Nanobody mutations against a YCII domain-containing protein

The target is a YCII domain-containing protein from a Rubrivivax bacterium, and the sequence used here may be one domain of it.

Target sequence: MKEFILFMYNDALNAEAANDGEKWDNYFSNLHATGRFDGGSFIGLGLKFQKGQADQMSETDMDGIIRVRAESMAEAKVFLIGNPTYEAGGTVEIRELPRDE

The binder is a 115-residue nanobody (VHH), numbered sequentially rather than by an antibody scheme.

Starting sequence: EVQLVESGGGLVQAGESLRLSCAASGSLKNLRTMGWYRQPPGKQREGVAAIDTDDSTVYAESVKGRFAISKANAKNTVYLQMNSLRPEDTAVYYCKVKLIGVYYWGQGTQVTVSS

Predicted complex (target, then binder):
Amino acid sequence: MKEFILFMYNDALNAEAANDGEKWDNYFSNLHATGRFDGGSFIGLGLKFQKGQADQMSETDMDGIIRVRAESMAEAKVFLIGNPTYEAGGTVEIRELPRDE
Amino acid sequence: EVQLVESGGGLVQAGESLRLSCAASGSLKNLRTMGWYRQPPGKQREGVAAIDTDDSTVYAESVKGRFAISKANAKNTVYLQMNSLRPEDTAVYYCKVKLIGVYYWGQGTQVTVSS
């Protein structure tokens, strides 16, 4: 199996749905039940650092991450079902996390 | 929905102070951060200061030591105390609040600093 990361962005069209705690609880419960959930986190305040440059506030619209295992990108896409960001019209980006064995 | 009402902008002389306020109302469950952004004339909007639920703060380097962000949780209000104002602080200042999965912008308040 390969590992994938989902990035949730806070650009949802339906703000109430995206922020609905019960929908998030249900989504995580279903995610745990698959046995393919490797963890996630809300993303908070941030600064950007570049050598020789002034510190800047992070301007990312990224709101959270979720890591899942799947055989392919097509299978990983199944994890969009019931994801409150996605279902509310927000952007979810899926990227493979390459693994060396 | 969430509504944001900004106040406290205006015209001041260089070296003076202003205090901006942003009152948030509506469906504020899971409020994570409140912050201030500004758009100087002819430039892109830039972050100024932000505060989270644990009172942790971040500041842009250009305002550090001169501006202070704070909040009154009982009023869902965020403040920006702006001291030692300079002409380059002239901008439209916007309040932003972030909840889980969504954010809201205020309509902005003008701050003009004359020399």
């Amino acid at each position: 199996m390969k590992e994938f990361i989902l990035f949730m962005y806070n650009d949802a069209l339906n703000a109430e749905a995206a922020n609905d705690g019960e929908k998030w609880d249900n989504y995580f419960s279903n995610l745990h039940a698959t046995g393919r959930f490797d963890g996630g986190s809300f993303i908070g305040l941030g600064l950007k650092f570049q050598k020789g440059q002034a510190d800047q506030m992070s301007e990312t619209d990224m709101d959270g991450i979720i890591r899942v295992r799947a055989e392919s990108m097509a299978e990983a896409k199944v994890f969009l079902i019931g994801n409150p960001t996605y279902e509310a019209g927000g952007t979810v980006e899926i990227r493979e996390l390459p693994r060396d064995e | 929905e969430v509504q944001l009402v900004e106040s406290g902008g205006g015209l001041v002389q260089a070296g003076e102070s202003l205090r901006l306020s942003c009152a948030a109302s509506g469906s504020l469950k899971n409020l994570r951060t409140m912050g201030w952004y500004r758009q100087p004339p002819g430039k892109q909007r830039e972050g100024v200061a932000a505060i989270d639920t644990d009172d942790s703060t971040v500041y842009a380097e250009s305002v550090k030591g001169r501006f202070a962000i704070s909040k009154a949780n009982a009023k869902n209000t965020v403040y920006l105390q702006m001291n030692s104002l300079r002409p380059e602080d002239t901008a439209v200042y916007y309040c932003k609040v972030k909840l889980i999965g969504v954010y809201y912008w205020g309509q902005g308040t003008q701050v003009t600093v004359s020399s």

The site on the target spans helix residues such as Asn19 and Trp24, strand residues such as Phe42 and Asp63, and loops bearing Asn10, Leu45, Leu47, Met57 and Asp61. Every structure and binding effect below is a computed prediction, not an experimental finding. Each variant is made from, and compared with, the best design so far, called the template.

1. With p.Arg32Ile + p.Val58Leu + p.Tyr59Leu, the predicted effect is negative. In the template, CDR1 Arg32 rests against target Phe42, while CDR2 Val58 contacts target Leu45, Leu47 and Met57, and Tyr59 grazes the last two. The variant cannot be placed reliably on the target, and no single mutation can be blamed. The starting design remains the template.

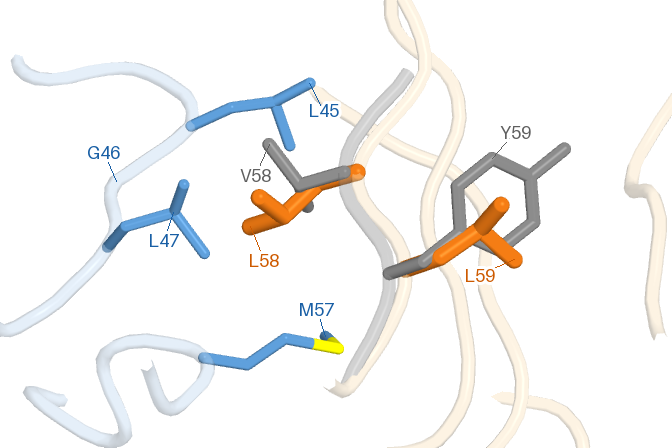
Mutations p.Val58Leu + p.Tyr59Leu, laid onto the template's pose, with old side chains gray, new ones orange, and target Leu45, Gly46, Leu47 and Met57 blue. Here and below, any dashes link polar atoms that lie close in one sampled model; the text follows the consensus of the predictions, so the two can differ.

2. The CDR2 mutation p.Ser56Ala leaves the modelled interface about the same. Serine and alanine both just brush target Leu45, so the hydroxyl appears to contribute little. The template keeps Ser56.

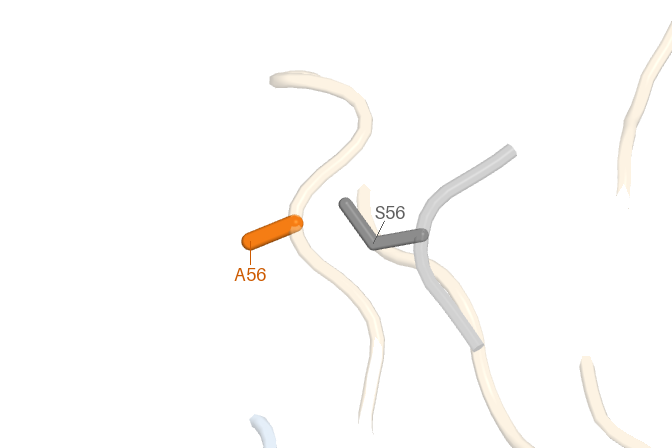
Mutation p.Ser56Ala, with no target residue close enough to be drawn.

3. On its own, p.Arg32Gln underperforms in silico. Arginine lies against target Phe42, whereas glutamine yields no dependable binding pose. A long, positively charged side chain can pair well with an aromatic ring, and the shorter, neutral amide may be a poor substitute. Arg32 stays.

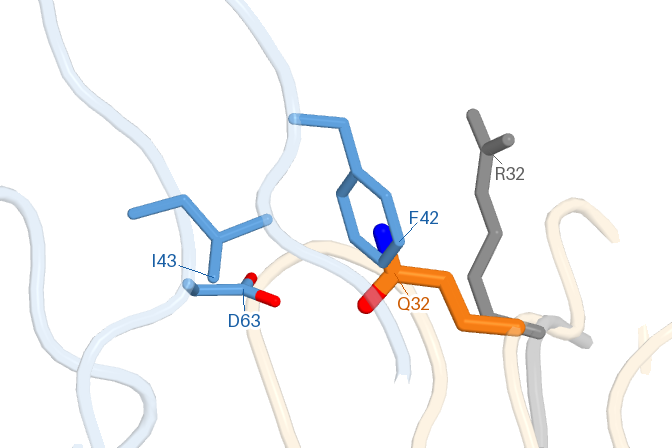
Mutation p.Arg32Gln, laid onto the template's pose, near target Phe42, Ile43 and Asp63.

4. For p.Ile51Leu + p.Ser56Val + p.Val58Met, the predicted effect is roughly neutral. CDR2 positions 51 and 56 remain at the fringe of target Leu45. Met58 keeps Leu45 and reaches target Gly46, but gives up Leu47 and Met57. Binder Ala50 gains contact with Leu45 as Asp52 loses it, and framework Tyr37 leaves Met57. Gains and losses seem to cancel, and the template is unchanged.

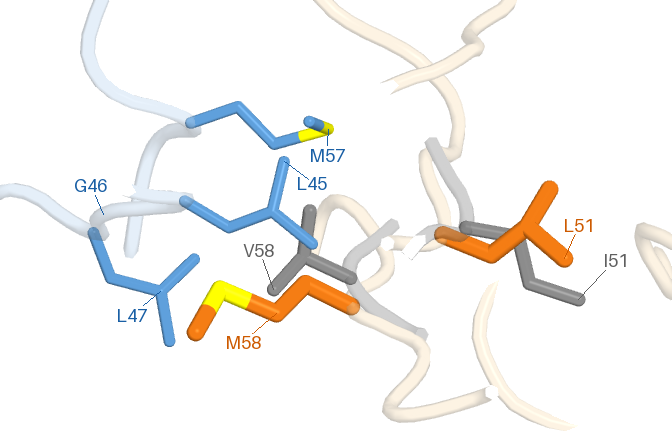
Mutations p.Val58Met + p.Ile51Leu beside target Leu45, Gly46, Leu47 and Met57.

5. The modelled interface improves with p.Thr33Ser in CDR1. Threonine presses against target Leu45, while serine, a methyl group smaller, hardly reaches it. Elsewhere, binder Ala50 settles against Leu45, Asn30 gains a hydrogen bond to target Asn19, and Lys96 forms a salt bridge with target Asp61. Removing bulk may let the nanobody seat itself more favorably. This variant becomes the template.

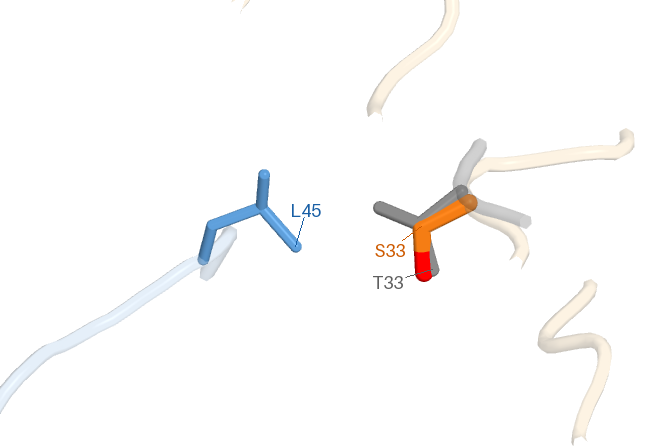
Mutation p.Thr33Ser beside target Leu45.

6. Introducing p.Lys96His in CDR3 has a negative predicted effect. Lysine supplies the salt bridge to target Asp61, and with histidine the model finds no convincing pose. Histidine is shorter and mostly uncharged at neutral pH, so it probably cannot serve the same acidic partner. Lys96 is retained.

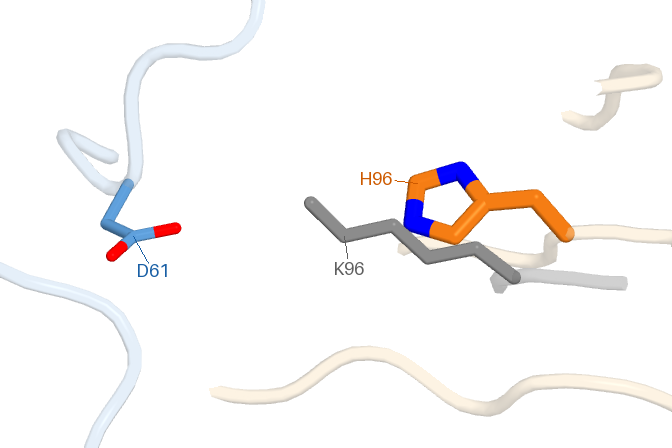
Mutation p.Lys96His beside target Asp61.

7. With p.Asp52Tyr, the modelled interface deteriorates sharply. The compact CDR2 aspartate sits against target Leu45, but the tyrosine variant has no reliable placement. An aromatic ring might seem a natural partner for leucine, yet it may not fit here, or the nanobody's loop may depend on aspartate's polar group. The mutation is dropped.

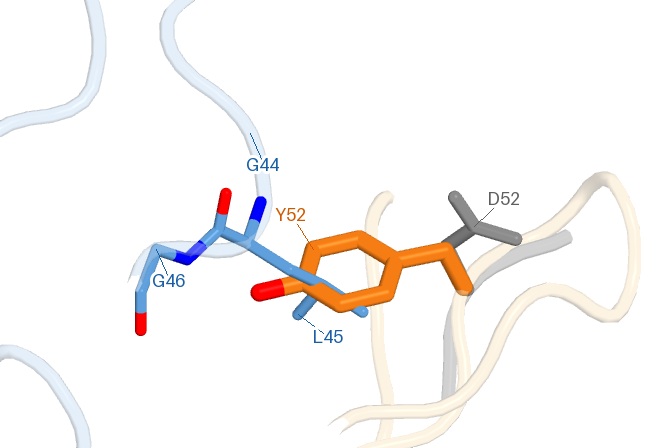
Mutation p.Asp52Tyr, laid onto the template's pose, near target Gly44, Leu45 and Gly46.

8. The variant carrying p.Tyr103Ser outperforms the template in silico. In CDR3, tyrosine lies against target Asn10 and Asp61 and hydrogen-bonds to the latter. Serine instead makes a backbone-to-backbone hydrogen bond with Asn10, although binder Ile100 loses its backbone bond to target Asn19. The smaller side chain plausibly lets the two main chains approach each other. Ser103 joins Ser33 in the template.

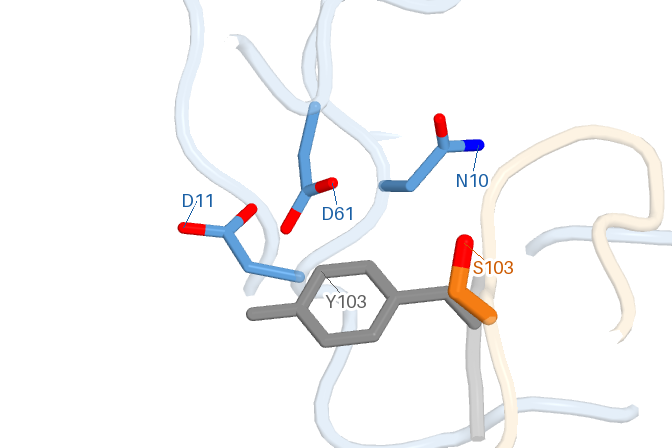
Mutation p.Tyr103Ser near target Asn10, Asp11 and Asp61.

9. Little changes in silico with p.Tyr59Asn. Like tyrosine, asparagine at this CDR2 position only skims target Leu47 and Met57, suggesting that the ring adds little. Binder Ile100 loses contact with target Trp24 without an evident overall penalty. The template keeps Tyr59.

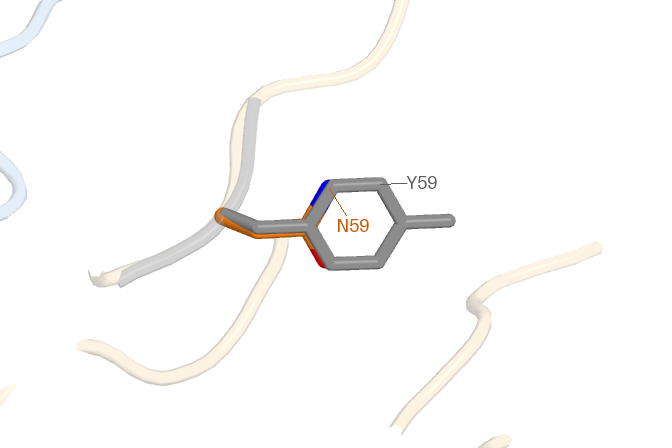
Mutation p.Tyr59Asn, with no target residue close enough to be drawn.

10. The predicted effect of p.Gly101Asn in CDR3 is negative. Asparagine preserves glycine's backbone hydrogen bond to target Asp63 and adds contact with Trp24. Binder Lys98 gains a salt bridge to Asp63, and Ile100 recovers its backbone bond to target Asn19. However, Lys98 loses its contact with target Asn10 and its hydrogen bond to the Met62 backbone, while Leu99 loses its backbone bond to Asn10. Glycine may permit a loop shape worth more than the added contacts, and it stays.

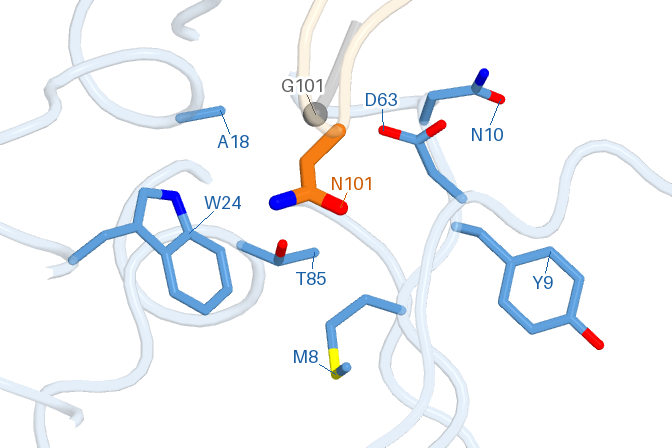
Mutation p.Gly101Asn among target Met8, Tyr9, Asn10, Ala18, Trp24, Asp63 and Thr85.

11. With p.Tyr59Gln, the variant performs about as well as the template in silico. Glutamine makes the same marginal contact with target Leu47 and Met57 as tyrosine. Together with the asparagine result, this suggests a peripheral position that tolerates neutral polar residues. The mutation is not adopted.

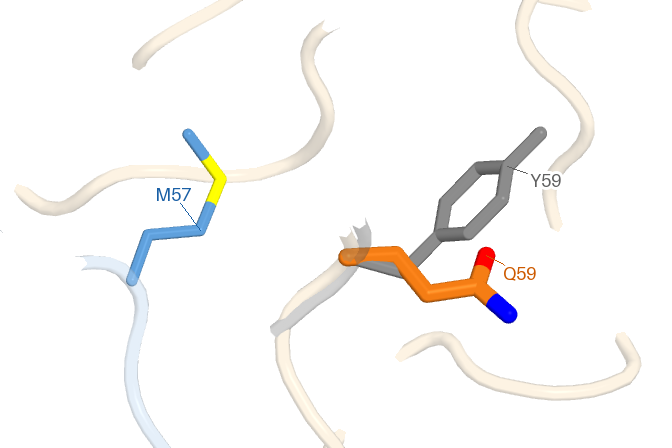
Mutation p.Tyr59Gln near target Met57.

12. Combining p.Ser56Asn + p.Val58Ile + p.Ile100Val has a positive predicted effect. Asn56, like serine, only brushes target Leu45. Ile58 keeps valine's contacts with target Leu45, Leu47 and Met57 and extends to Gly46. In CDR3, Val100 meets target Trp24 and Phe42 just as isoleucine does. Fuller coverage of the hydrophobic loop by Ile58 is a plausible explanation, but no variant isolates it. All three mutations enter the template.

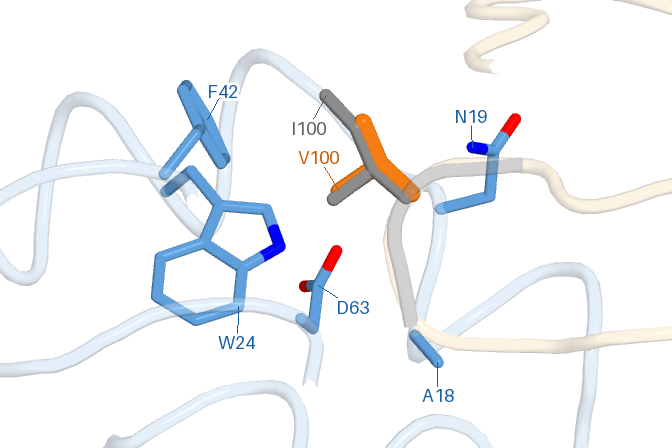
Mutation p.Ile100Val near target Ala18, Asn19, Trp24, Phe42 and Asp63.

13. The CDR2 mutation p.Ala50Ile underperforms by a wide margin in silico. In the current template, alanine only grazes target Leu45 and Met57, and isoleucine makes firm contact with both. Yet binder Tyr37 loses Met57, Ile58 loses target Gly46, and framework Glu61 loses its main-chain hydrogen bond with target Asp55. The added bulk seems to wedge the surrounding surfaces apart. Ala50 is kept.

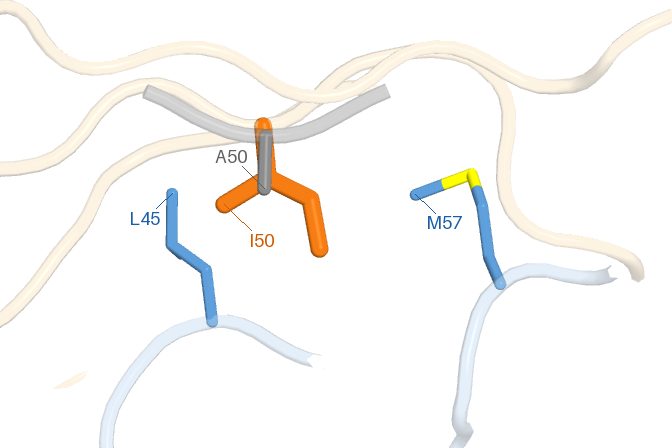
Mutation p.Ala50Ile beside target Leu45 and Met57.

14. For p.Asp52Ile, the predicted effect is strongly negative. Aspartate contacts target Leu45, whereas isoleucine, like tyrosine earlier, leaves the model without a trustworthy pose. Two differently shaped, more hydrophobic replacements now fare badly, which suggests that aspartate's compactness or polarity matters, though the contacts do not show which. Asp52 remains.

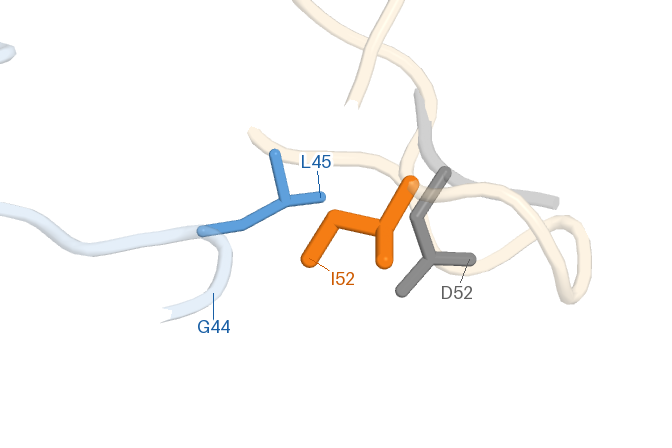
Mutation p.Asp52Ile, laid onto the template's pose, near target Gly44 and Leu45.

15. The modelled interface deteriorates with p.Arg32Lys + p.Ile51Asp + p.Tyr59Asp. Lys32 preserves the positive charge but has only a slight contact with target Phe42. Asp51 stays marginal to target Leu45, and Asp59 skims Leu47 and now Met57. Binder Ala50 gains contact with Leu45, while Ser103 loses a hydrogen bond to target Asn10. Losing arginine's flat guanidinium group could be responsible, as could placing acids beside a hydrophobic patch. None of these mutations is kept.

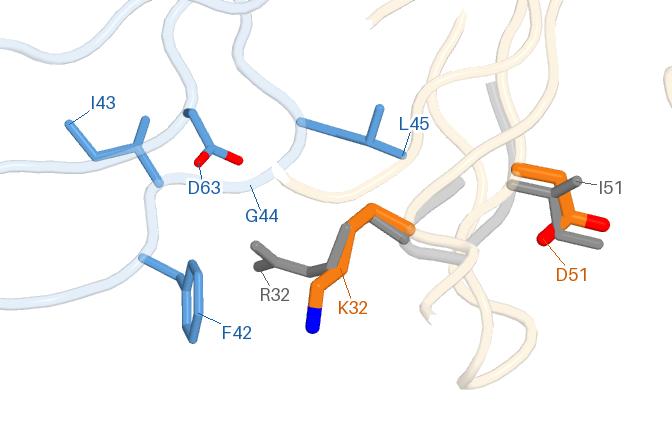
Mutations p.Arg32Lys + p.Ile51Asp near target Phe42, Ile43, Gly44, Leu45 and Asp63.

16. With p.Lys29Leu + p.Ser33Trp + p.Ile58Val, the variant underperforms heavily in silico. CDR1 Leu29 retains lysine's backbone hydrogen bond to target Asn19. Trp33 presses on target Leu45, which serine scarcely reaches, and Val58 gives up target Gly46. Binder Ala50 gains contact with Leu45, and Lys98 trades its bond to the target Met62 backbone for contact and a salt bridge with Asp63. Leu99 and Val102 in CDR3 lose their backbone bonds to target Asn10. Crowding by tryptophan would fit the earlier benefit of shrinking position 33, but the mutations are not separated. The template stands.

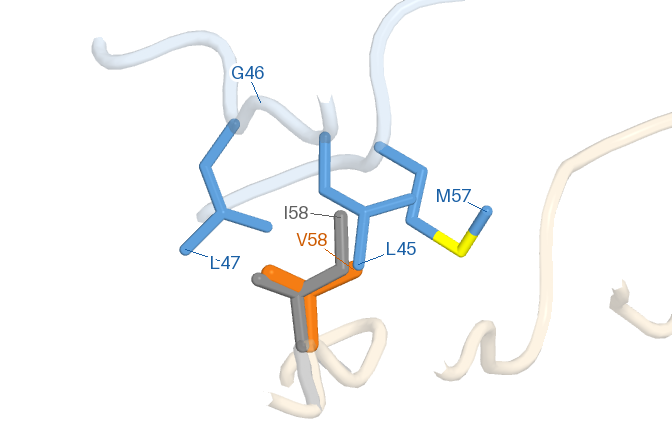
Mutation p.Ile58Val beside target Leu45, Gly46, Leu47 and Met57.

The best design overall is variant 12, carrying p.Thr33Ser + p.Ser56Asn + p.Val58Ile + p.Ile100Val + p.Tyr103Ser. It greatly outperforms the starting nanobody in silico, although confidence in its predicted interface is only moderate.

Final sequence: EVQLVESGGGLVQAGESLRLSCAASGSLKNLRSMGWYRQPPGKQREGVAAIDTDDNTIYAESVKGRFAISKANAKNTVYLQMNSLRPEDTAVYYCKVKLVGVSYWGQGTQVTVSS

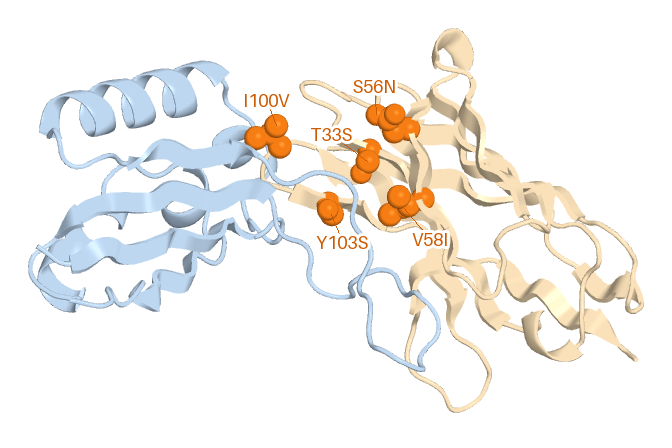
The final complex, with the target pale blue, the binder pale orange, and side chains that differ from the start shown as orange spheres.

The predictions favor a binder that covers the target's hydrophobic Leu45, Leu47 and Met57 without crowding them. Binder position 58 suits a medium aliphatic side chain, isoleucine in the best design, supported by Tyr37 and Asp52, while positions 33 and 50 do best small. Against the target's aromatic residues, the favored design has Arg32 on Phe42 and Val100 on Trp24 and Phe42. Binder positions 56 and 59 appear more forgiving.

On the polar side, the predictions favor Lys96 opposite target Asp61, glycine at 101 and a small serine at 103, which bonds to target Asn10 and Asp61. The CDR3 backbone bonds to target Asn10 and Asp63, Lys98 reaches the Met62 backbone, and CDR1 Lys29 and Asn30 hold target Asn19. The changes to avoid are replacing Arg32, Lys96 or Gly101, putting bulky hydrophobic residues at 50, 52 or probably 33, and gaining a local contact at the expense of the surrounding hydrogen bonds.